# Designing a minibinder against an Achromatium RNase P protein

The target was the protein component of ribonuclease P from an unclassified Achromatium.

Target sequence: MDTQKQLKFPKTARLRSKSEYQAVFSFSCKVVSHILIVFAKPNTHDSARLGLAISRRCSKLAVERNRIKRVLRQAFRLIRYQLPKLDLVVVCKPVASQVTNSVLSDAFLTQITKVCRRSCAELS

Starting binder sequence: QSEEEIEALYKKVYKKLKKKLGEENGEIVMNVFQGFFEDGDEDGEETPESMEEFADSLAEAFKKRLQQ

The two are predicted to dock like this:
């Protein structure tokens, strides 16, 4: 197994289509912080999947949007197979562009833990 | 699509989302909508109609979850 391949964010870990994003909102459970919001919906795939919503409304600087994406994707990749089978959409608030990589990663992991403990699959 | 046309579409969509969902929720859905299209660098071009259709579908999905 290629170690560089394990660092990549594979297509099977991503939400990519309009219908996949819409589906998360139709069912969704939501957890909110001052940095970011996580929406979740159970899926029938082999693992958790991540969709990001990081726009110019979060930061007008492309370098900052790309930084946020890299931090979140890396954090997700490391825990992906330990999570329940959830489709997750993460919306970043403007504060996300103002915090360090460590703070951003910790905020993300905290919200993911909350979503998993609430078990959006257990909601009726 | 020119940058001016995209910005005009975004303004139109945002007004609709705020009217349907309120200020806070309209902002959230607008972030998802705008982030979806701004993440892709090299996809085929979307028509304004398909973009508005997606915005409507997101708003409807979000509104459905707001109802008890």
């Amino acid at each position: 197994m290629d170690t560089q391949k394990q660092l990549k964010f594979p297509k099977t870990a991503r939400l990519r289509s309009k219908s996949e994003y819409q589906a998360v909102f139709s069912f969704s459970c939501k957890v909110v912080s001052h940095i970011l919001i996580v929406f979740a919906k159970p899926n029938t795939h082999d693992s958790a999947r991540l969709g990001l919503a990081i726009s110019r409304r979060c930061s007008k600087l492309a370098v900052e949007r790309n930084r946020i994406k890299r931090v979140l994707r890396q954090a997700f990749r490391l825990i992906r197979y330990q999570l329940p089978k959830l489709d997750l959409v993460v919306v970043c608030k403007p504060v996300a562009s103002q915090v360090t990589n460590s703070v951003l990663s910790d905020a993300f992991l905290t919200q993911i833990t909350k979503v998993c403990r609430r078990s959006c699959a257990e909601l009726s | 699509q020119s940058e001016e046309e995209i910005e005009a579409l975004y303004k139109k969509v945002y007004k609709k989302l705020k009217k349907k969902l309120g200020e806070e929720n309209g902002e959230i859905v607008m972030n998802v909508f705008q982030g979806f299209f701004e993440d892709g660098d090299e996809d085929g071009e979307e028509t304004p109609e398909s973009m508005e259709e997606f915005a409507d579908s997101l708003a409807e999905a979000f509104k459905k979850r707001l109802q008890q």

All structures and binding effects described here came from computational prediction, not from experiment.

## The helix 3 face

The first candidate carried Leu58→Val and Ala61→Met in binder helix 3, where both original residues lay against target Gln22 and the alanine also met Phe25 and Ser26. It underperformed badly in silico and had no reliable binding pose. Methionine may have needed more room than this face allowed, or the β-branched valine may have suited the helix poorly. The starting design remained the parent, a role that passed on only when a candidate outperformed it.

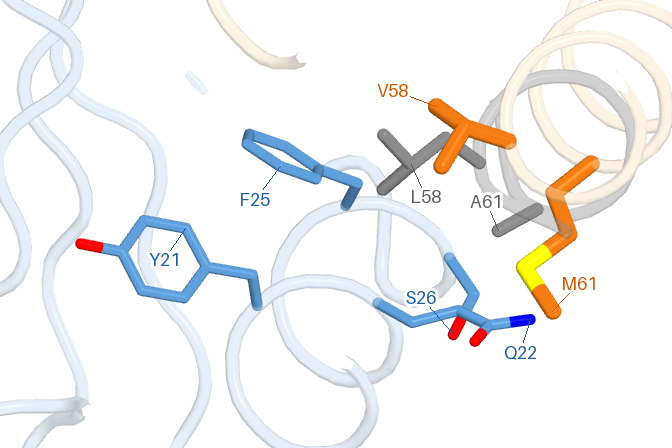
Binder Leu58→Val and Ala61→Met beside target Tyr21, Gln22, Phe25 and Ser26, with old side chains gray, new ones orange and target residues blue. Throughout, dashed lines are the polar contacts of just the one model drawn; the description keeps to bonds found in a majority of the models.

## Helix 2 and the target loop around Arg57

Next came Asn25→Arg and Gly35→Phe in helix 2. The asparagine had no consistent partner, while the glycine grazed target Ile54 and Ser55. The pair was predicted to weaken binding sharply, and the binder could not be placed with confidence. Glycine lets a helix approach another surface closely, so a phenyl ring there probably got in the way.

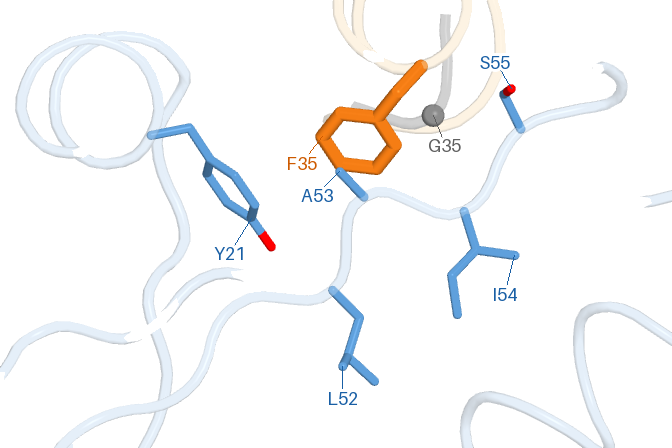
Binder Gly35→Phe with target Tyr21 and Leu52 through Ser55.

The third candidate combined Glu7→Pro, off the interface in helix 1, with Glu38→Ile in helix 2. Glu38 had rested on target Arg56 and hydrogen-bonded to its backbone. This design underperformed the parent in silico. Isoleucine touched target Ser55 instead, and binder Gln34 left target Arg57 to bond with the Arg56 backbone. Losing the glutamate could have been responsible, as could a proline disrupting helix 1.

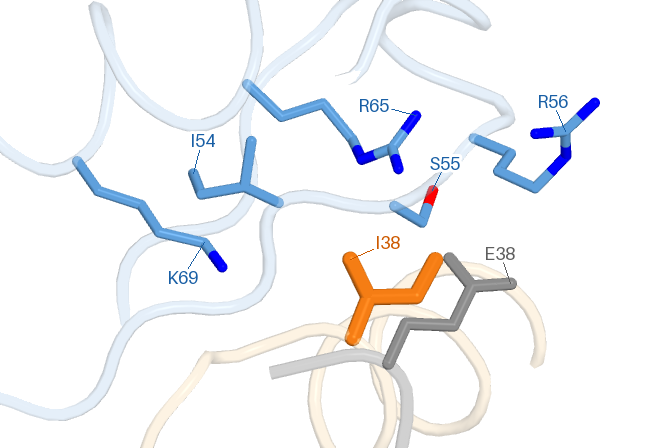
Binder Glu38→Ile among target Ile54, Ser55, Arg56, Arg65 and Lys69.

Met30→Tyr and Phe36→Met altered two packing residues of helix 2, the first lying on target Arg57 and the second on target Ser17, Lys18 and Tyr21. The prediction was a greatly destabilized complex with no trustworthy pose. A flexible methionine was perhaps a poor replacement for the flat ring, though the tyrosine's contribution could not be separated.

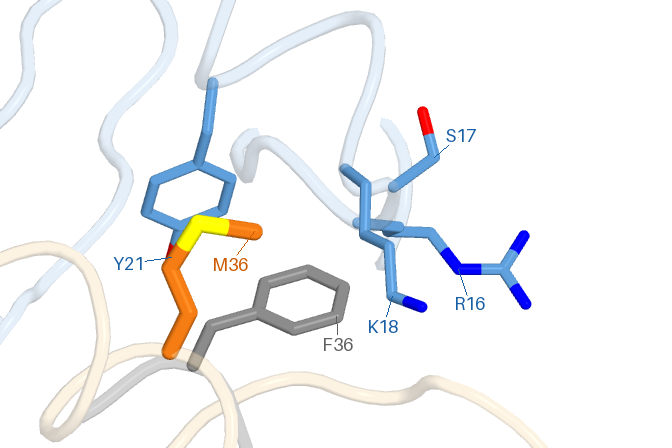
Binder Phe36→Met near target Arg16, Ser17, Lys18 and Tyr21.

Met30→Val shortened the same neighbor of target Arg57, alongside Glu3→Met at a helix 1 site without regular contacts. Binding was predicted to weaken. Valine still reached the arginine, but binder Tyr14 lost its hydrogen bond to it, suggesting that the longer Met30 had helped position the arginine.

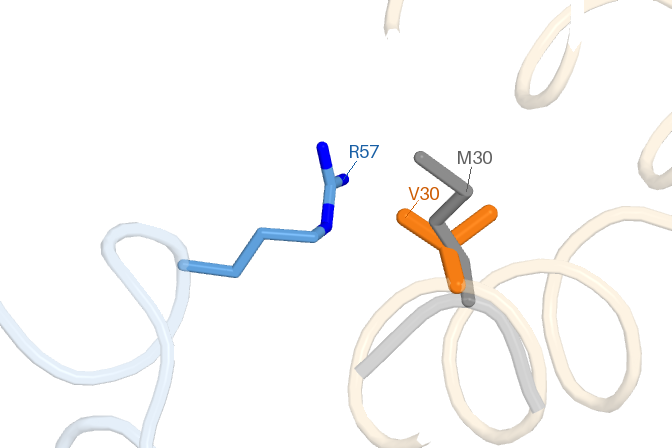
Binder Met30→Val next to target Arg57.

The sixth candidate paired Glu3→Gln, away from the target, with Glu38→Tyr, replacing the acid bonded to the target Arg56 backbone. In silico, it underperformed. The tyrosine spread over target Ser55, Arg56 and Arg65, and its backbone hydrogen-bonded to target Lys69, but the bond to Arg56 was gone. Broader packing apparently did not make up for a carboxylate in these basic surroundings.

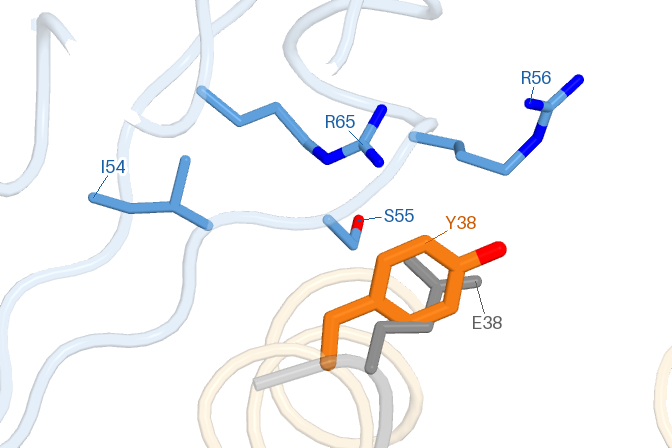
Binder Glu38→Tyr with target Ile54, Ser55, Arg56 and Arg65.

Glu27→Asn changed a helix 2 residue that formed a salt bridge with target Arg57, and came with Glu7→Leu outside the interface. Together they were predicted to destabilize the complex. Asparagine hydrogen-bonded to the arginine, but a neutral amide likely attracted it less than the acid had.

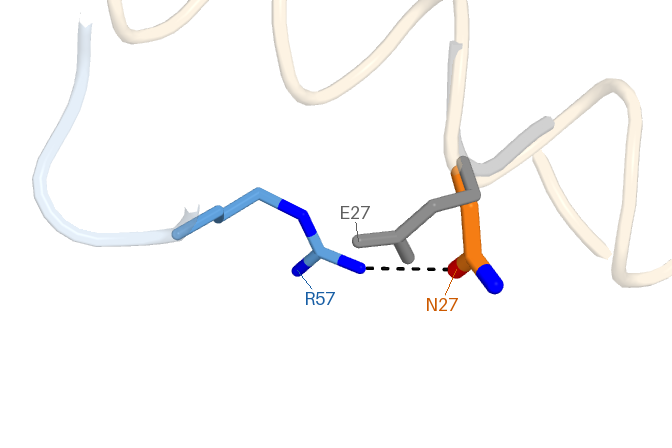
Binder Glu27→Asn beside target Arg57.

## The edges of the interface

In candidate eight, Tyr14→Trp replaced the helix 1 residue that both leaned on and hydrogen-bonded to target Arg57, while Glu46→Ala replaced a loop acid paired with target Lys18. Weaker binding was predicted. Tryptophan kept only the packing, and alanine made no lasting contact. Either missing polar interaction might have accounted for the decline.

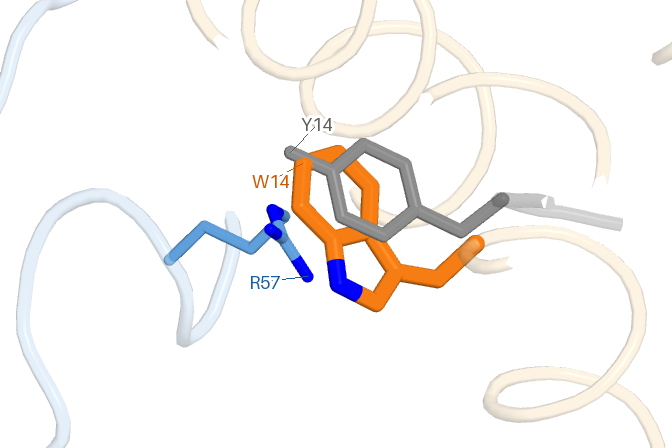
Binder Tyr14→Trp alongside target Arg57.

Glu46→Ile revisited that partner of target Lys18, together with Arg65→Phe in helix 3. Binder Arg65 had touched target Phe39 and bonded to the Ser28 backbone, but sat near the positive charge of target Lys30. The candidate underperformed in silico. Phenylalanine lay against Ser28 and Lys30 without reaching Phe39, which also lost contact with binder Ile28, and Ile46 found no partner. These losses seemingly outweighed new links from binder Asn31 to the target Cys92 backbone and from binder Asp41 to target Arg16.

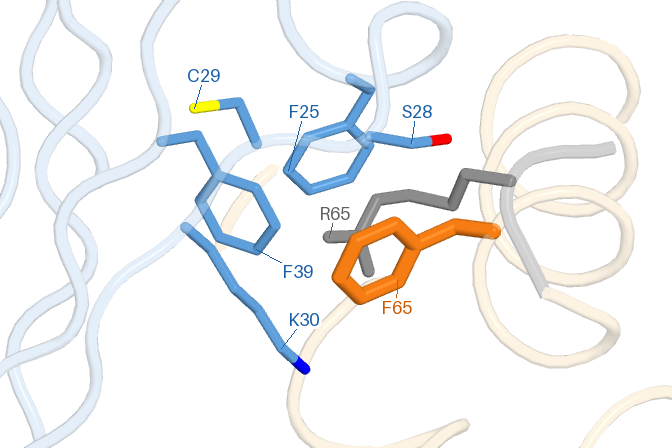
Binder Arg65→Phe with target Phe25, Ser28, Cys29, Lys30 and Phe39.

## Helix 3 and the target surface around Phe25

The tenth candidate joined Glu27→Ala, at the salt bridge to target Arg57, with Ala61→Gln, facing target Gln22, Phe25 and Ser26. It was predicted to destabilize the complex severely, and no dependable pose emerged. Crowding at position 61 plausibly compounded the loss of charge.

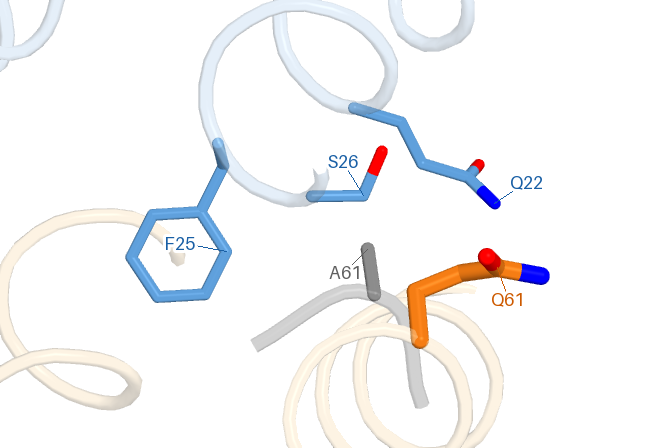
Binder Ala61→Gln opposite target Gln22, Phe25 and Ser26.

Ser57→Asn and Leu58→Asp changed adjacent residues, of which the serine brushed target Gln22 and the leucine packed against it. Predicted binding weakened greatly, leaving the binder's placement uncertain. Aspartate is costly to shield from water and a poor helix former, so it was the likelier cause.

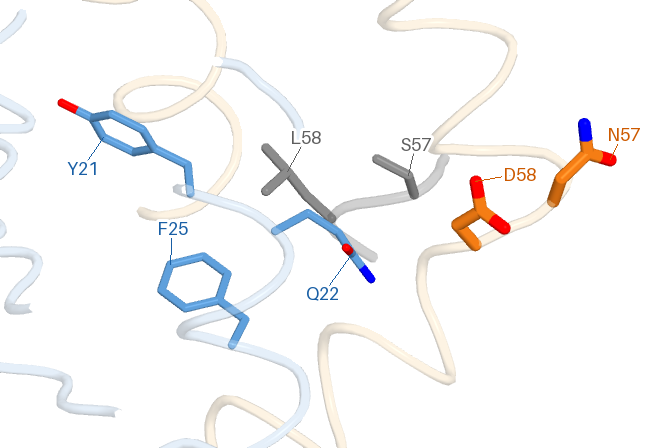
Binder Ser57→Asn and Leu58→Asp, overlaid on the parent's pose, near target Tyr21, Gln22 and Phe25.

Glu46→Leu took the charge from the partner of target Lys18, while Ala61→Glu added one opposite target Gln22, Phe25 and Ser26. This candidate underperformed by a wide margin in silico. Its contacts could not be assigned, but a long, charged side chain probably fitted poorly where a methyl group had been, and leucine could not form the salt bridge.

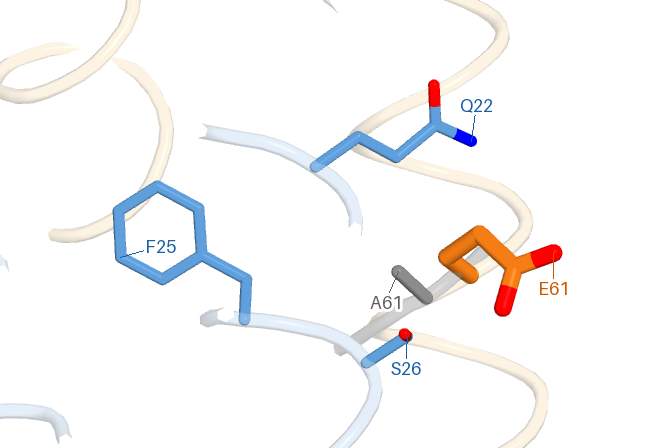
Binder Ala61→Glu with target Gln22, Phe25 and Ser26.

Glu27→Ala, at the acid paired with target Arg57, was then combined with Phe62→Ile, at a ring that contacted target Phe25 and Phe39. The complex was predicted to be destabilized, and its geometry was unresolved. Breaking up the aromatic cluster may have contributed. The decline was smaller than when Glu27→Ala accompanied Ala61→Gln, suggesting that the glutamine was more disruptive than this isoleucine.

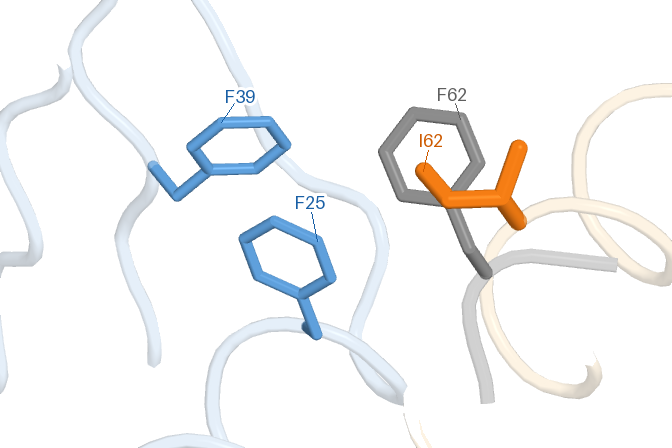
Binder Phe62→Ile beside target Phe25 and Phe39.

Candidate fourteen carried Ala61→Val, against target Gln22, Phe25 and Ser26, and Arg65→Trp, beside target Ser28, Lys30 and Phe39. It was predicted to weaken binding markedly and gave no credible pose. Every enlargement of Ala61 had now accompanied a large decline, which pointed to a tight space, although none was tested alone and tryptophan added bulk of its own.

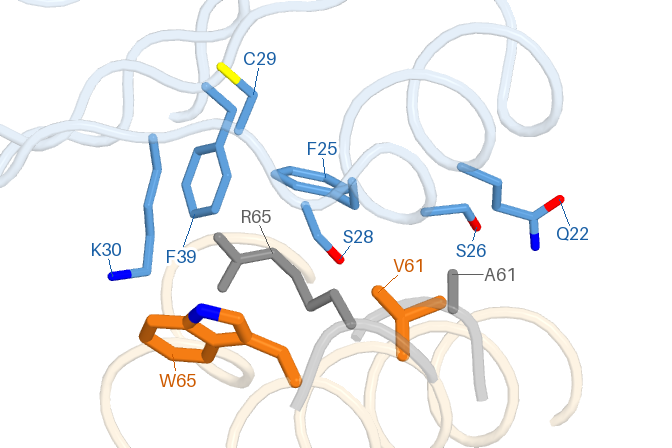
Binder Ala61→Val and Arg65→Trp with target Gln22, Phe25, Ser26, Ser28, Lys30 and Phe39.

## The contacts near target Ser55 and Ser28

Back in helix 2, Gly35→Leu altered the residue skimming target Ile54 and Ser55, and Glu38→Asn the one bonded to the target Arg56 backbone. The pair underperformed heavily in silico, with no well-defined binding mode. Leucine, like phenylalanine, was probably too large for position 35, and removing the glutamate may have added to the cost.

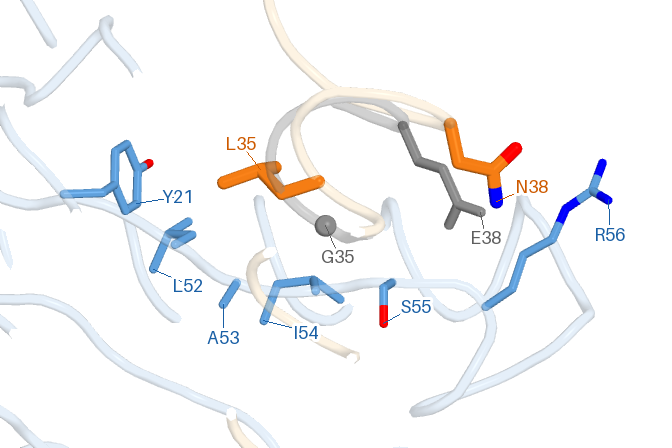
Binder Gly35→Leu and Glu38→Asn near target Tyr21 and Leu52 through Arg56.

In helix 3, Ser57→Gly changed a marginal contact with target Gln22, and Arg65→Met replaced the arginine that engaged target Ser28 and Phe39 close to Lys30. This candidate outperformed the parent in silico. Methionine gave up the backbone hydrogen bond but nestled against Ser28 and Phe39, while glycine still only grazed Gln22. The likeliest explanation was relief of charge repulsion with the Phe39 contact preserved, something phenylalanine had not achieved, though neither substitution was isolated. Both were carried forward in the new parent.

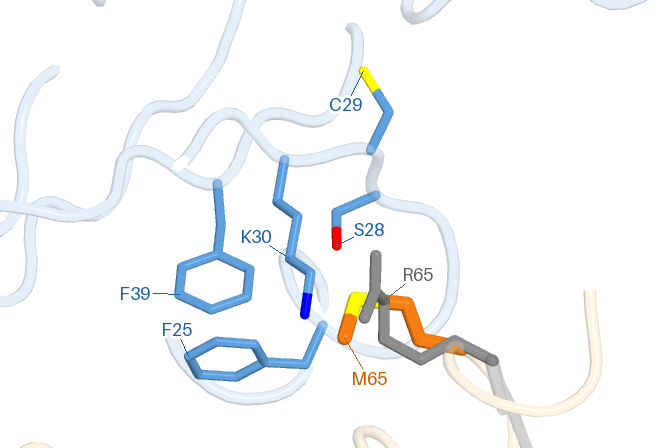
Binder Arg65→Met among target Phe25, Ser28, Cys29, Lys30 and Phe39.

On that parent, Tyr14→Asp replaced the ring that packed and hydrogen-bonded with target Arg57, and Gly35→Ser the glycine lightly touching target Ile54 and Ser55. The substitutions were predicted to strengthen binding, and both were kept. Aspartate formed a salt bridge with Arg57, and serine fitted against target Ala53, Ile54 and Ser55. Binder Phe54 gained contact with target Gln22, as did binder Leu58 with target Tyr21.

There were apparent costs: binder Lys18 now lay near the like-charged target Arg57, binder Asn31 no longer touched that arginine, and binder Asp39 lost a salt bridge to target Arg73. The new charge pair, the filling of a shallow gap by serine, or both presumably outweighed them.

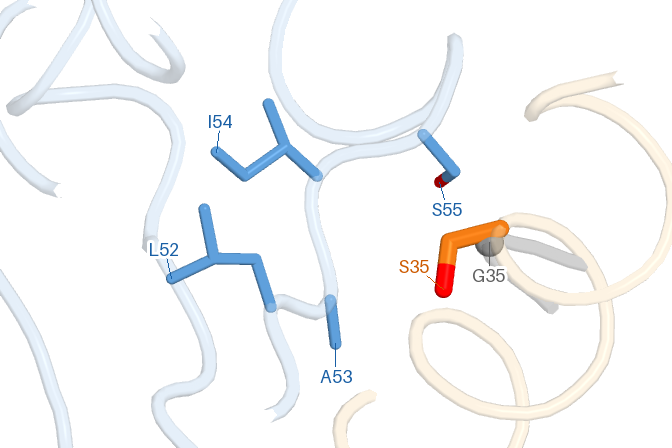
Binder Gly35→Ser with target Leu52, Ala53, Ile54 and Ser55.

## The whole interface

The best design carried Tyr14→Asp, Gly35→Ser, Ser57→Gly and Arg65→Met. It far outperformed the starting binder in silico, and its interface was predicted with confidence.

Final binder sequence: QSEEEIEALYKKVDKKLKKKLGEENGEIVMNVFQSFFEDGDEDGEETPESMEEFADGLAEAFKKMLQQ

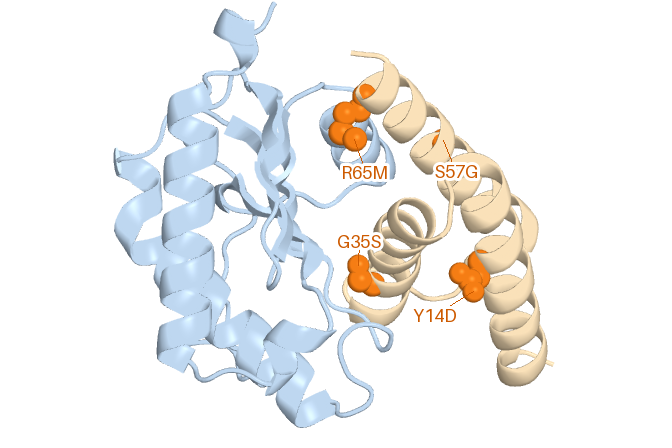
The final complex, with the target pale blue, the binder pale orange and side chains that differ from the start shown as orange spheres.

The predictions favored acids facing this target's basic residues: binder Asp14 and Glu27 at target Arg57, Glu38 at Arg56, Asp39 at Lys69, Asp41 at Arg14 and Glu46 at Lys18. Every candidate lacking Glu27, Glu38 or Glu46 underperformed in silico, though each also carried a second substitution.

Between these charges, the favored interface was largely nonpolar. Binder Ile28, Val32, Leu58 and Phe62 covered the target patch around Tyr21, Phe25 and Phe39, while binder Phe36, Phe37 and Phe54 gathered around target Lys18. Binder Met30 supported target Arg57, and binder Asn31 supplied hydrogen bonds to target Ser55 and Cys92.

Where the helices approached the target closely, the predictions preferred small side chains, serine at binder position 35 and alanine at 61, with a neutral, flexible methionine at 65 beside target Lys30. They argued against bulk at 35 or 61, against shortening or charging Leu58, and against giving up the rings of Phe36 and Phe62.